A binder for this site on a DUF4440 domain-containing protein from Hyellaceae has to satisfy a chemically mixed surface, where acidic and basic side chains lie among aromatic rings and polar backbone groups. Covering any polar group strips water from it, a cost that must be repaid with a suitable partner.

The target sequence: MKISDEDFNELKDLEEKLWKAETRFDKNWMNKVLSSDFFEIGRSGKTYTREMTICCEPSEIPADLPLSNFKVSLIREDIAQVTYISSVNYQDGLEKGLRSSLWSKQSGEWKLEFHQGTPLYSAE

The starting design, a three-helix minibinder of 85 residues: NKIIKILKKISKILIKIIEILQYILKKTDDPEIKKILKKIIKDLLAILRRLFKILRKIAREFGEEDEEIAEIERAIYALYEAMYR

Here is the predicted structure of the unmutated complex.
């Protein structure tokens, strides 16, 4: 199943905005983008509710953009699986993660249903 | 190994301190105090991660990596998730 260039670019733009402080900490934007049942799993193994994700303390997000290894796989015409590598430049060094997001197209708009990060540097 | 035991203890103490500061940050309304708290938390997080990298390196060299070290690592990720993403 092939994703259109338009949908690919839209999903990439939306995902990258989650890594920009001006959009990530804009509660109106986050409420528009996150589905009603959204939840996420962090690299820690903790689960975060929609409210926890939206209502976190604003901070800078020193992430490298564009996102590396950005891929989209259509599961259905209106359901996309997004995967990429995050690179965040913390004060004490670079940290990489593997990220997976599930998006659904609702009334012509993509909504984020699920996000999960895993560590790349974990001793697994 | 006494050094590994000490580094584990210091890491756990730092984790607790940062958790308390993050709680205070959520309860504080003053923007000047929030700015100071964020800087202190970020500085302590940087120290904690550097200390943990040393702990992990020494534990690997002595073949003493264990579940406690993995728990400390997960707790450090959770502290970053509370501050960033």
């Amino acid at each position: 199943m092939k994703i259109s260039d338009e949908d690919f670019n839209e999903l990439k733009d939306l995902e990258e905005k989650l890594w920009k402080a001006e959009t990530r900490f804009d509660k109106n934007w986050m409420n528009k983008v996150l589905s009603s049942d959204f939840f996420e799993i962090g690299r820690s193994g903790k689960t975060y509710t929609r409210e926890m994700t939206i209502c976190c303390e604003p901070s800078e997000i020193p992430a490298d953009l564009p996102l590396s290894n950005f891929k989209v796989s259509l599961i259905r015409e209106d359901i996309a699986q997004v995967t990429y590598i995050s690179s965040v430049n913390y004060q004490d060094g670079l940290e990489k993660g593997l990220r997976s997001s599930l998006w659904s197209k609702q009334s012509g708009e993509w909504k984020l249903e699920f996000h999960q990060g895993t560590p790349l540097y974990s001793a697994e | 190994n006494k050094i590994i035991k000490i580094l584990k203890k210091i890491s756990k103490i730092l984790i607790k301190i940062i958790e308390i500061l993050q709680y205070i940050l959520k309860k504080t309304d003053d923007p000047e105090i929030k700015k100071i708290l964020k800087k202190i938390i970020k500085d302590l997080l940087a120290i904690l991660r550097r200390l943990f990298k040393i702990l992990r390196k020494i534990a690997r060299e002595f073949g003493e990596e264990d579940e406690e070290i993995a728990e400390i690592e997960r707790a450090i990720y959770a502290l970053y998730e509370a501050m960033y993403r």

Every structure and outcome here reflects how a prediction model sees the interface, and none comes from an experiment. Each variant edits the current lead, the best binder so far, which at first is the starting design.

## Positions 34 and 77

What follows from changing lysine 34 to arginine and tyrosine 77 to asparagine? The variant underperforms the starting design in silico and is dropped. On helix 2, Arg34 keeps the salt bridge to the target's Glu57 but loses the packing against it. On helix 3, Tyr77 lies across the target's Arg43, Ser44 and Pro119, whereas the smaller asparagine reaches only Ser44. Reduced packing is a plausible cause, though either edit could be responsible.

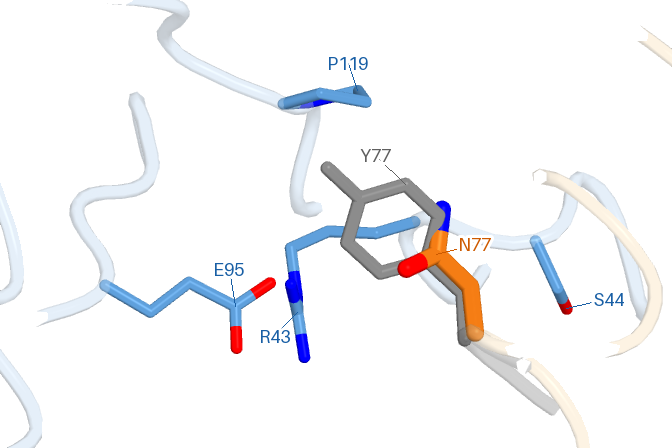
Tyrosine 77 to asparagine, with the old side chain gray, the new one orange, and the target's Arg43, Ser44, Glu95 and Pro119 blue. Each close-up shows one of several predicted models, with close polar atoms joined by dashes; the description keeps to bonds found in a majority of the models.

## Positions 46 and 81

How does the binder fare with alanine 46 to serine and glutamate 81 to glutamine? It underperforms severely in silico, and the model can no longer place it reliably. In the current lead, Ala46 rests on the target's Gln91, while Glu81 hydrogen-bonds to the target's Arg43 and Ser44 backbone and its Ser44 and Tyr48 side chains. Glutamine removes the charge and replaces an acceptor oxygen with a donor group, which could break that network. The serine's share is unknown.

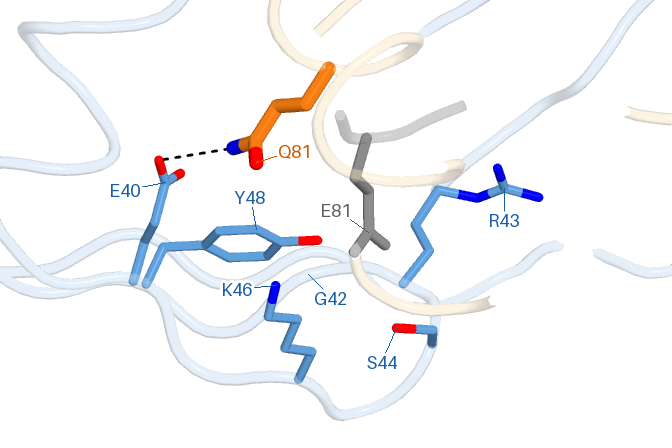
Glutamate 81 to glutamine, beside the target's Gly42, Arg43, Ser44 and Tyr48.

## Positions 42 and 80

What comes of lysine 42 to aspartate with tyrosine 80 to lysine? This pair outperforms the starting design in silico and becomes the current lead. Position 42 gives up a hydrogen bond to the target's Ser59 and now only grazes its Gln91. On helix 3, Lys80 still packs against the target's Tyr90, but trades the tyrosine's hydrogen bond to target Asp92 for a salt bridge to target Glu95. A positive charge may suit this acidic patch despite the target's Arg43 nearby, but neither edit is tested alone.

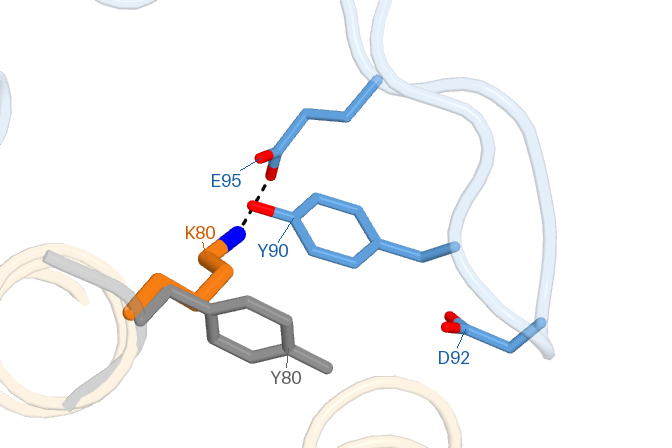
Tyrosine 80 to lysine, with the target's Tyr90, Asp92 and Glu95.

## Positions 46 and 74

What happens with alanine 46 to leucine and arginine 74 to leucine? In silico, the variant underperforms the current lead. Leu46 touches the target's Asp92 as well as its Gln91, and Leu74 sits against target Ser44 as the arginine does. Elsewhere, the binder's Asp43 loses its hydrogen bond to Gln91, and its Tyr84 leaves target Ile61. Extra bulk at 46 may disturb the fit along the Gln91 loop.

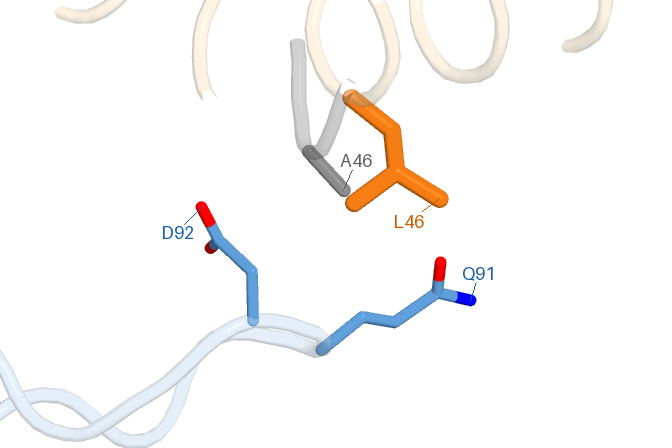
Alanine 46 to leucine, next to the target's Gln91 and Asp92.

## Positions 50 and 53

Where do arginine 50 to lysine and lysine 53 to methionine leave the design? They leave it about level in silico, and the current lead stays. Both original side chains only brush the target's Asp92. Lys50 settles against it, while Met53 has no lasting contact. These helix 2 positions seem peripheral in this design.

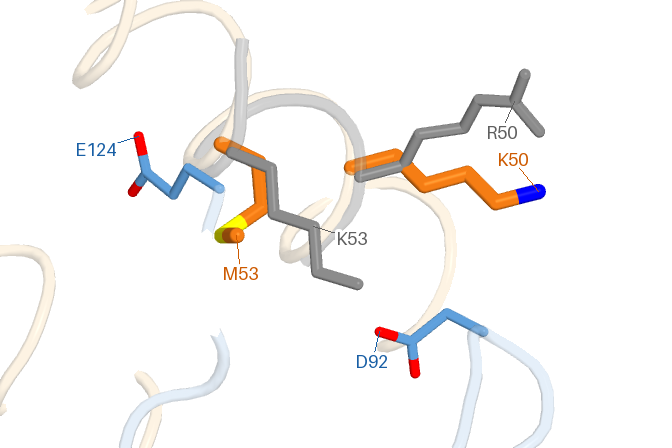
Arginine 50 to lysine and lysine 53 to methionine, with the target's Asp92 and Glu124.

## Positions 38 and 77

What is the effect of lysine 38 to glutamate plus tyrosine 77 to phenylalanine? The result underperforms in silico. Lys38 forms a salt bridge with the target's Glu57 and a hydrogen bond to its Pro58 backbone. Glutamate makes neither, and the binder's Leu25 also loses Glu57. Phe77 keeps the ring's packing on target Arg43, Ser44 and Pro119, so the charge reversal beside an acid is the likelier cause.

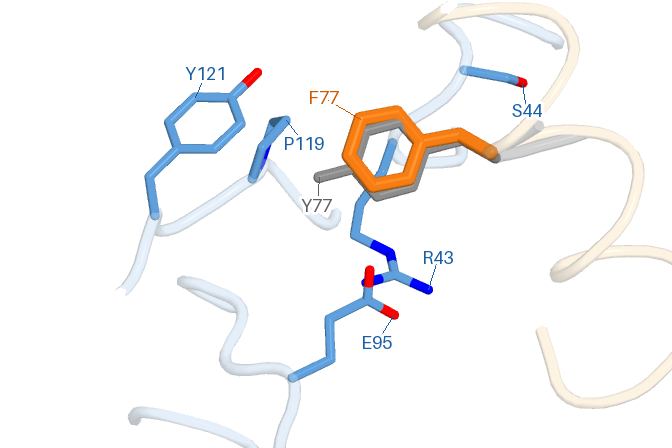
Tyrosine 77 to phenylalanine, among the target's Arg43, Ser44 and Pro119.

## Positions 46 and 85

How do alanine 46 to serine and arginine 85 to lysine play out? Together they underperform in silico. Ser46 keeps the contact with target Gln91. At the binder's C-terminus, Arg85 makes a salt bridge to the target's Glu40 and a hydrogen bond to its His115. Lys85 loses both, although its backbone finds hydrogen bonds to target Arg43 and Arg99. Keeping the charge may not make up for losing arginine's broad, flat tip, but the serine could also contribute.

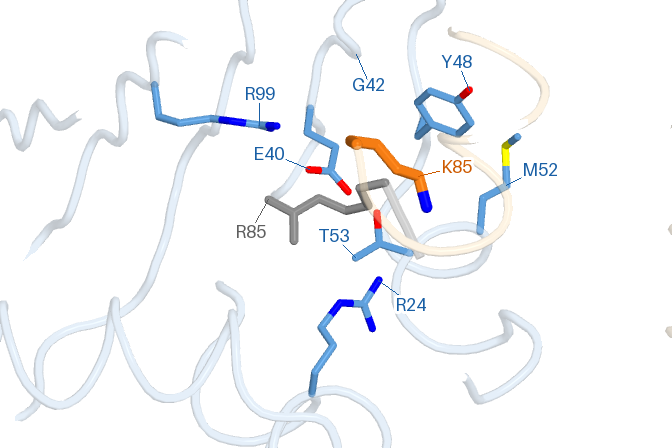
Arginine 85 to lysine, with the target's Arg24, Glu40, Tyr48 and Arg99.

## Positions 38 and 73

What about lysine 38 to alanine alongside glutamate 73 to tyrosine? This variant underperforms the current lead in silico. Ala38 is too short to reach the target's Glu57 and Pro58. Tyr73 packs against target Pro119, giving up the glutamate's hydrogen bond to target Tyr121. A new hydrogen bond from the binder's Tyr77 to target Glu95 apparently fails to compensate. Both replacements of Lys38 accompany a decline, suggesting that its contacts matter.

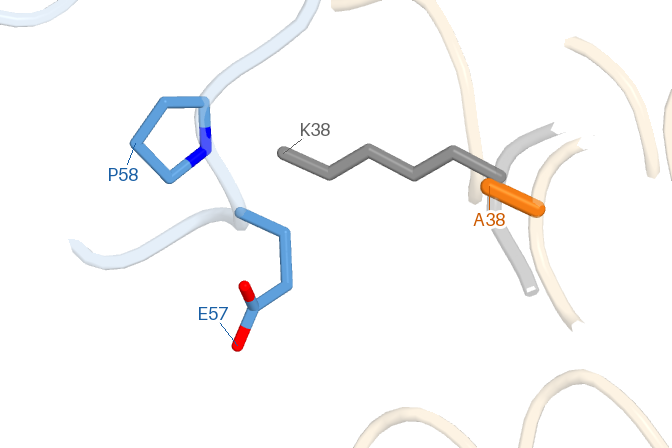
Lysine 38 to alanine, with the target's Glu57 and Pro58.

## Positions 49 and 78

What results from arginine 49 to leucine and alanine 78 to proline? The design underperforms by a wide margin in silico, with no trustworthy arrangement on the target. In the current lead, Arg49 forms salt bridges with the target's Asp92 and Glu95, and Ala78 touches target Lys46. Leucine cannot make such bridges, and proline, lacking a backbone NH, may distort helix 3 between the binder's Tyr77 and Glu81. This variant cannot separate the two effects.

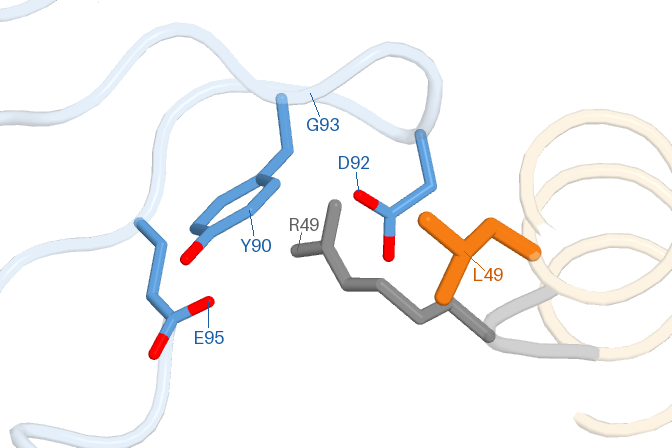
Arginine 49 to leucine, with the target's Tyr90, Asp92 and Glu95.

## Positions 49 and 69

How does the design respond to arginine 49 to glutamate and isoleucine 69 to threonine? It outperforms the current lead in silico, and both edits are carried forward. Glu49 still touches the target's Asp92, but loses both salt bridges and sits near the like charge of target Glu95. Position 69 has no steady contact before or after. The binder's Lys80 is no longer close to target Arg43, which may ease repulsion, but the contacts do not really explain the gain. Since Arg49 is dispensable here, proline becomes the stronger suspect in the previous variant.

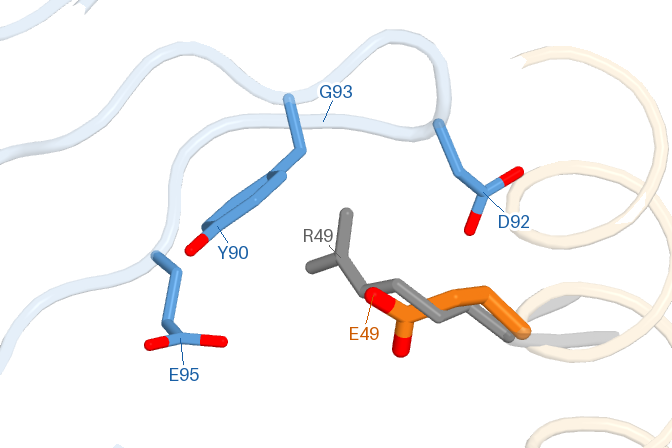
Arginine 49 to glutamate, near the target's Tyr90, Asp92 and Glu95.

## Position 53

What does lysine 53 to arginine do alone? It roughly matches the current lead in silico and is not kept. Lys53 now forms a salt bridge with the target's Asp92, and arginine preserves it, so either cation seems to serve.

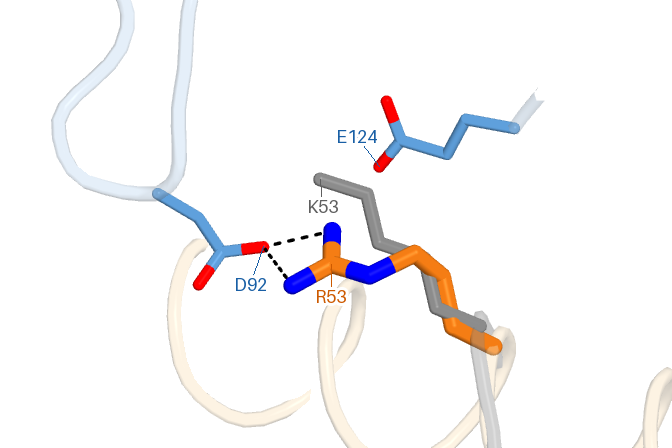
Lysine 53 to arginine, with the target's Asp92 and Glu124.

## Position 60

How does arginine 60 to aspartate compare? It underperforms in silico. Neither side chain holds a contact with the target, though the binder's Arg74 slips off target Ser44. The contacts offer no direct explanation; the altered charge or aspartate's low helix propensity might play a part.

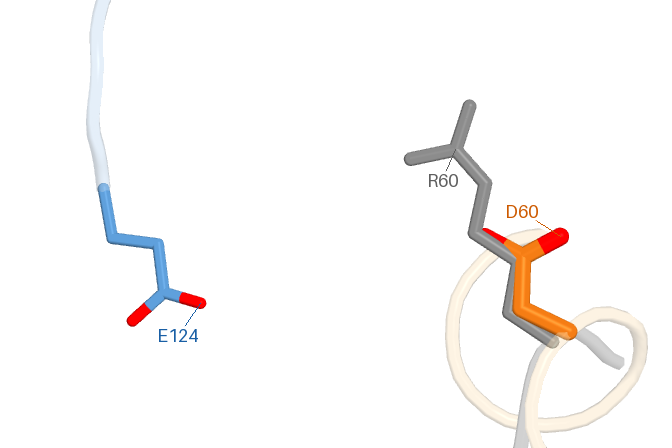
Arginine 60 to aspartate, with the target's Glu124.

## Position 56

What follows from arginine 56 to lysine? Performance in silico is essentially unchanged, so the current lead stands. Either residue merely skims the target's Tyr121, and the charge is conserved, which probably leaves little to gain or lose.

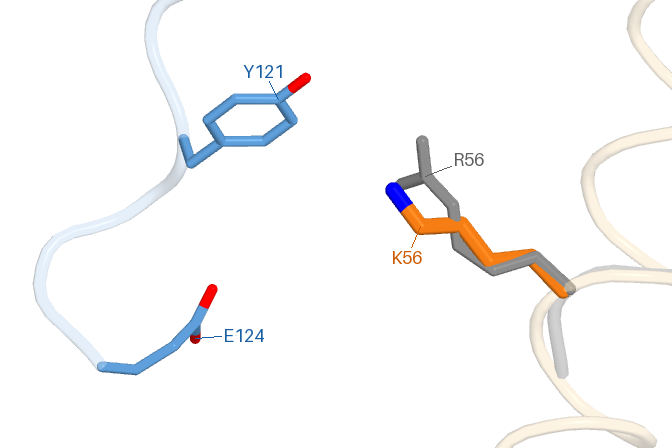
Arginine 56 to lysine, with the target's Tyr121 and Glu124.

## Positions 46 and 85 revisited

What happens when alanine 46 to asparagine joins arginine 85 to tyrosine? The combination underperforms in silico. Asn46 stays on target Gln91 and adds a hydrogen bond to the target's Asp92 backbone. Tyr85 touches only target Glu40, without the arginine's salt bridge to it or packing on target Tyr48. The ring may give up more than it gains, although every variant that replaces Ala46 also falls behind.

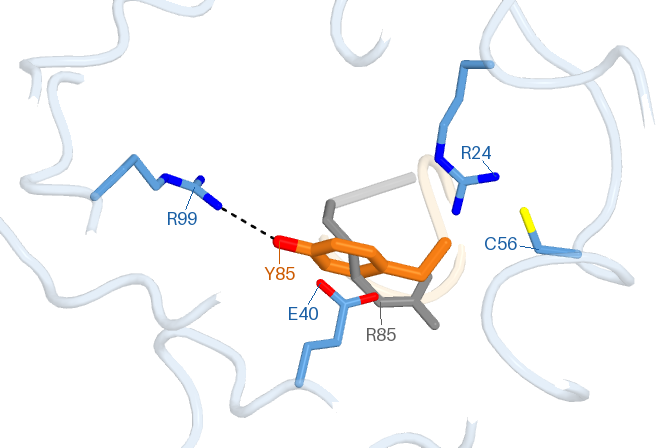
Arginine 85 to tyrosine, with the old binder laid onto the new pose, near the target's Arg24, Glu40 and Arg99.

## Positions 77 and 81

Where do tyrosine 77 to glutamine and glutamate 81 to aspartate take the design? It underperforms heavily in silico. Gln77 loses the target's Pro119 but hydrogen-bonds to its Glu95. Asp81 retains the glutamate's hydrogen bonds and adds a salt bridge to target Arg43, yet both it and the binder's Arg74 stop packing against target Ser44. These shifts hardly explain so large a drop. Perhaps the shorter acid strains the fit while the missing ring leaves surface uncovered.

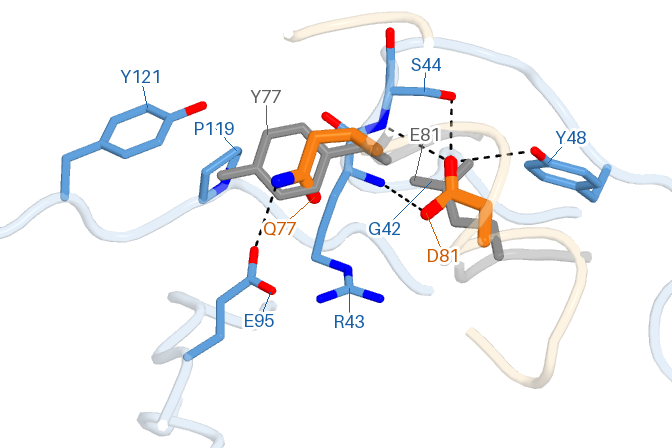
Tyrosine 77 to glutamine and glutamate 81 to aspartate, with the target's Arg43, Ser44, Tyr48, Glu95 and Pro119.

## Position 85

What comes of arginine 85 to tryptophan? This variant outperforms the current lead in silico and replaces it. Arg85 pairs with the target's Glu40 but lies near its positively charged Arg24. Trp85 forgoes the salt bridge and nestles among the target's Leu18, Trp19, Arg24, Met30, Phe38, Glu40, Thr53 and His115. It hydrogen-bonds to the Leu18 backbone, and its own backbone bonds to target Arg43.

As the only edit, tryptophan earns the credit. The likely reason is that its indole fills a largely nonpolar pocket while supplying a well-placed NH. Tyrosine does not make these pocket contacts, so an aromatic ring alone seems insufficient.

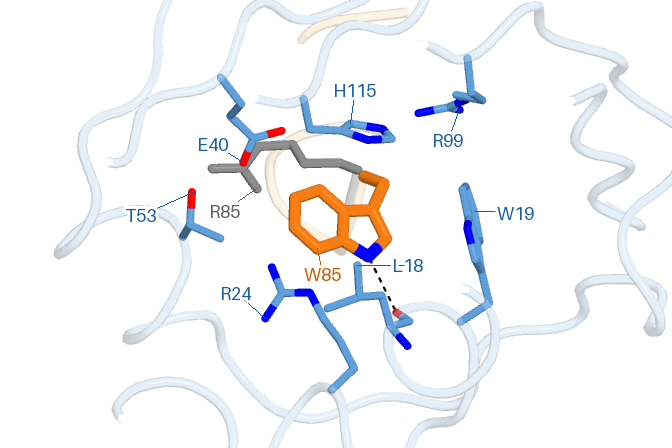
Arginine 85 to tryptophan, among the target's Leu18, Trp19, Arg24, Glu40, Thr53 and His115.

## Positions 26 and 84

How do lysine 26 to serine and tyrosine 84 to histidine fare? In silico they underperform. Ser26 loses only glancing contacts with the target's Cys55 and Glu57. Tyr84 covers the target's Ile61, Pro62, Val88 and Tyr90, of which histidine keeps just Ile61. The binder's Trp85 also loses its hydrogen bond to target Leu18 and its packing on target Met30 and Phe38. The larger ring at 84 probably suits this hydrophobic patch and helps seat its neighbour.

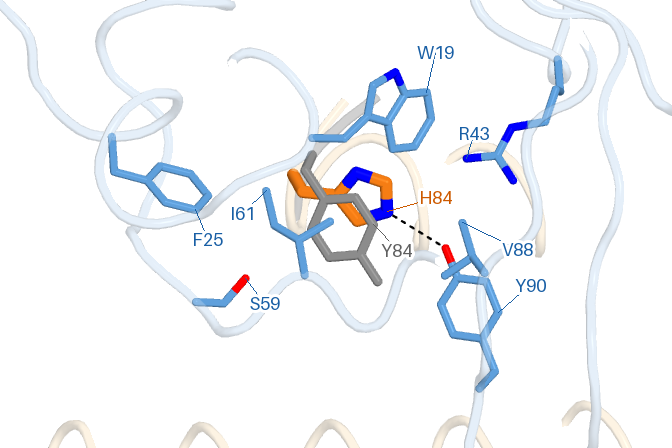
Tyrosine 84 to histidine, with the target's Ile61, Val88 and Tyr90.

## Position 25

What is the effect of leucine 25 to tyrosine? The edit underperforms in silico. Both residues pack against the target's Glu57 from helix 1, but with tyrosine the binder's Lys38 loses its hydrogen bond to target Pro58. The binder's Trp85 likewise loses its bond to target Leu18 and its contact with target Met30. The added bulk may nudge the whole binder out of position.

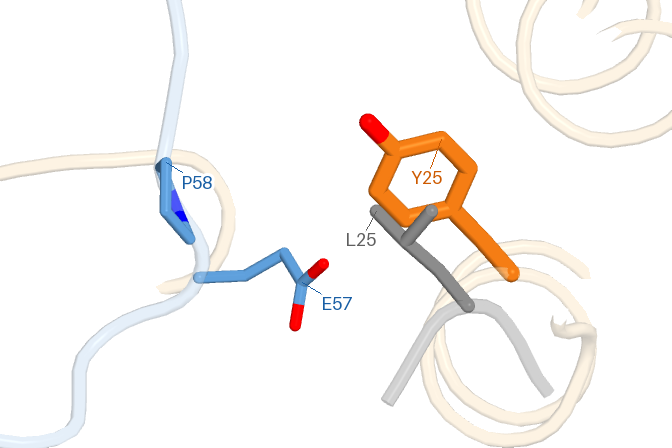
Leucine 25 to tyrosine, beside the target's Glu57 and Pro58.

## What this target wants

The best design overall far outperforms the start in silico. It carries lysine 42 to aspartate, arginine 49 to glutamate, isoleucine 69 to threonine, tyrosine 80 to lysine and arginine 85 to tryptophan.

Its sequence: NKIIKILKKISKILIKIIEILQYILKKTDDPEIKKILKKIIDDLLAILERLFKILRKIAREFGEEDEETAEIERAIYALKEAMYW

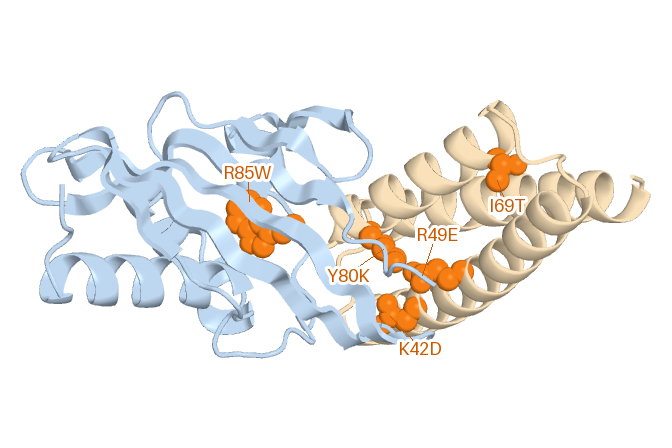
The whole final complex, with the target pale blue, the binder pale orange, and side chains that differ from the start as orange spheres.

The predictions favor a binder anchored by its C-terminal end, with Trp85 in the pocket around target Trp19 and Tyr84 on the patch around target Ile61. On helix 3, they favor Glu81 to accept hydrogen bonds around target Ser44, an aromatic ring at 77 over target Pro119, and Lys80 facing target Glu95. On helix 2, they favor lysines at 34 and 38 beside target Glu57, a small alanine at 46, and either lysine or arginine at 53. Apart from those at 85 and 53, these preferences rest on paired edits and are less certain.

The predictions argue against proline within helix 3, shortening or neutralizing Glu81, smaller polar residues at 77 or 84, tyrosine at 25 and aspartate at 60. They also suggest that a salt bridge need not be preserved for its own sake, since the best design gives up those at both 49 and 85.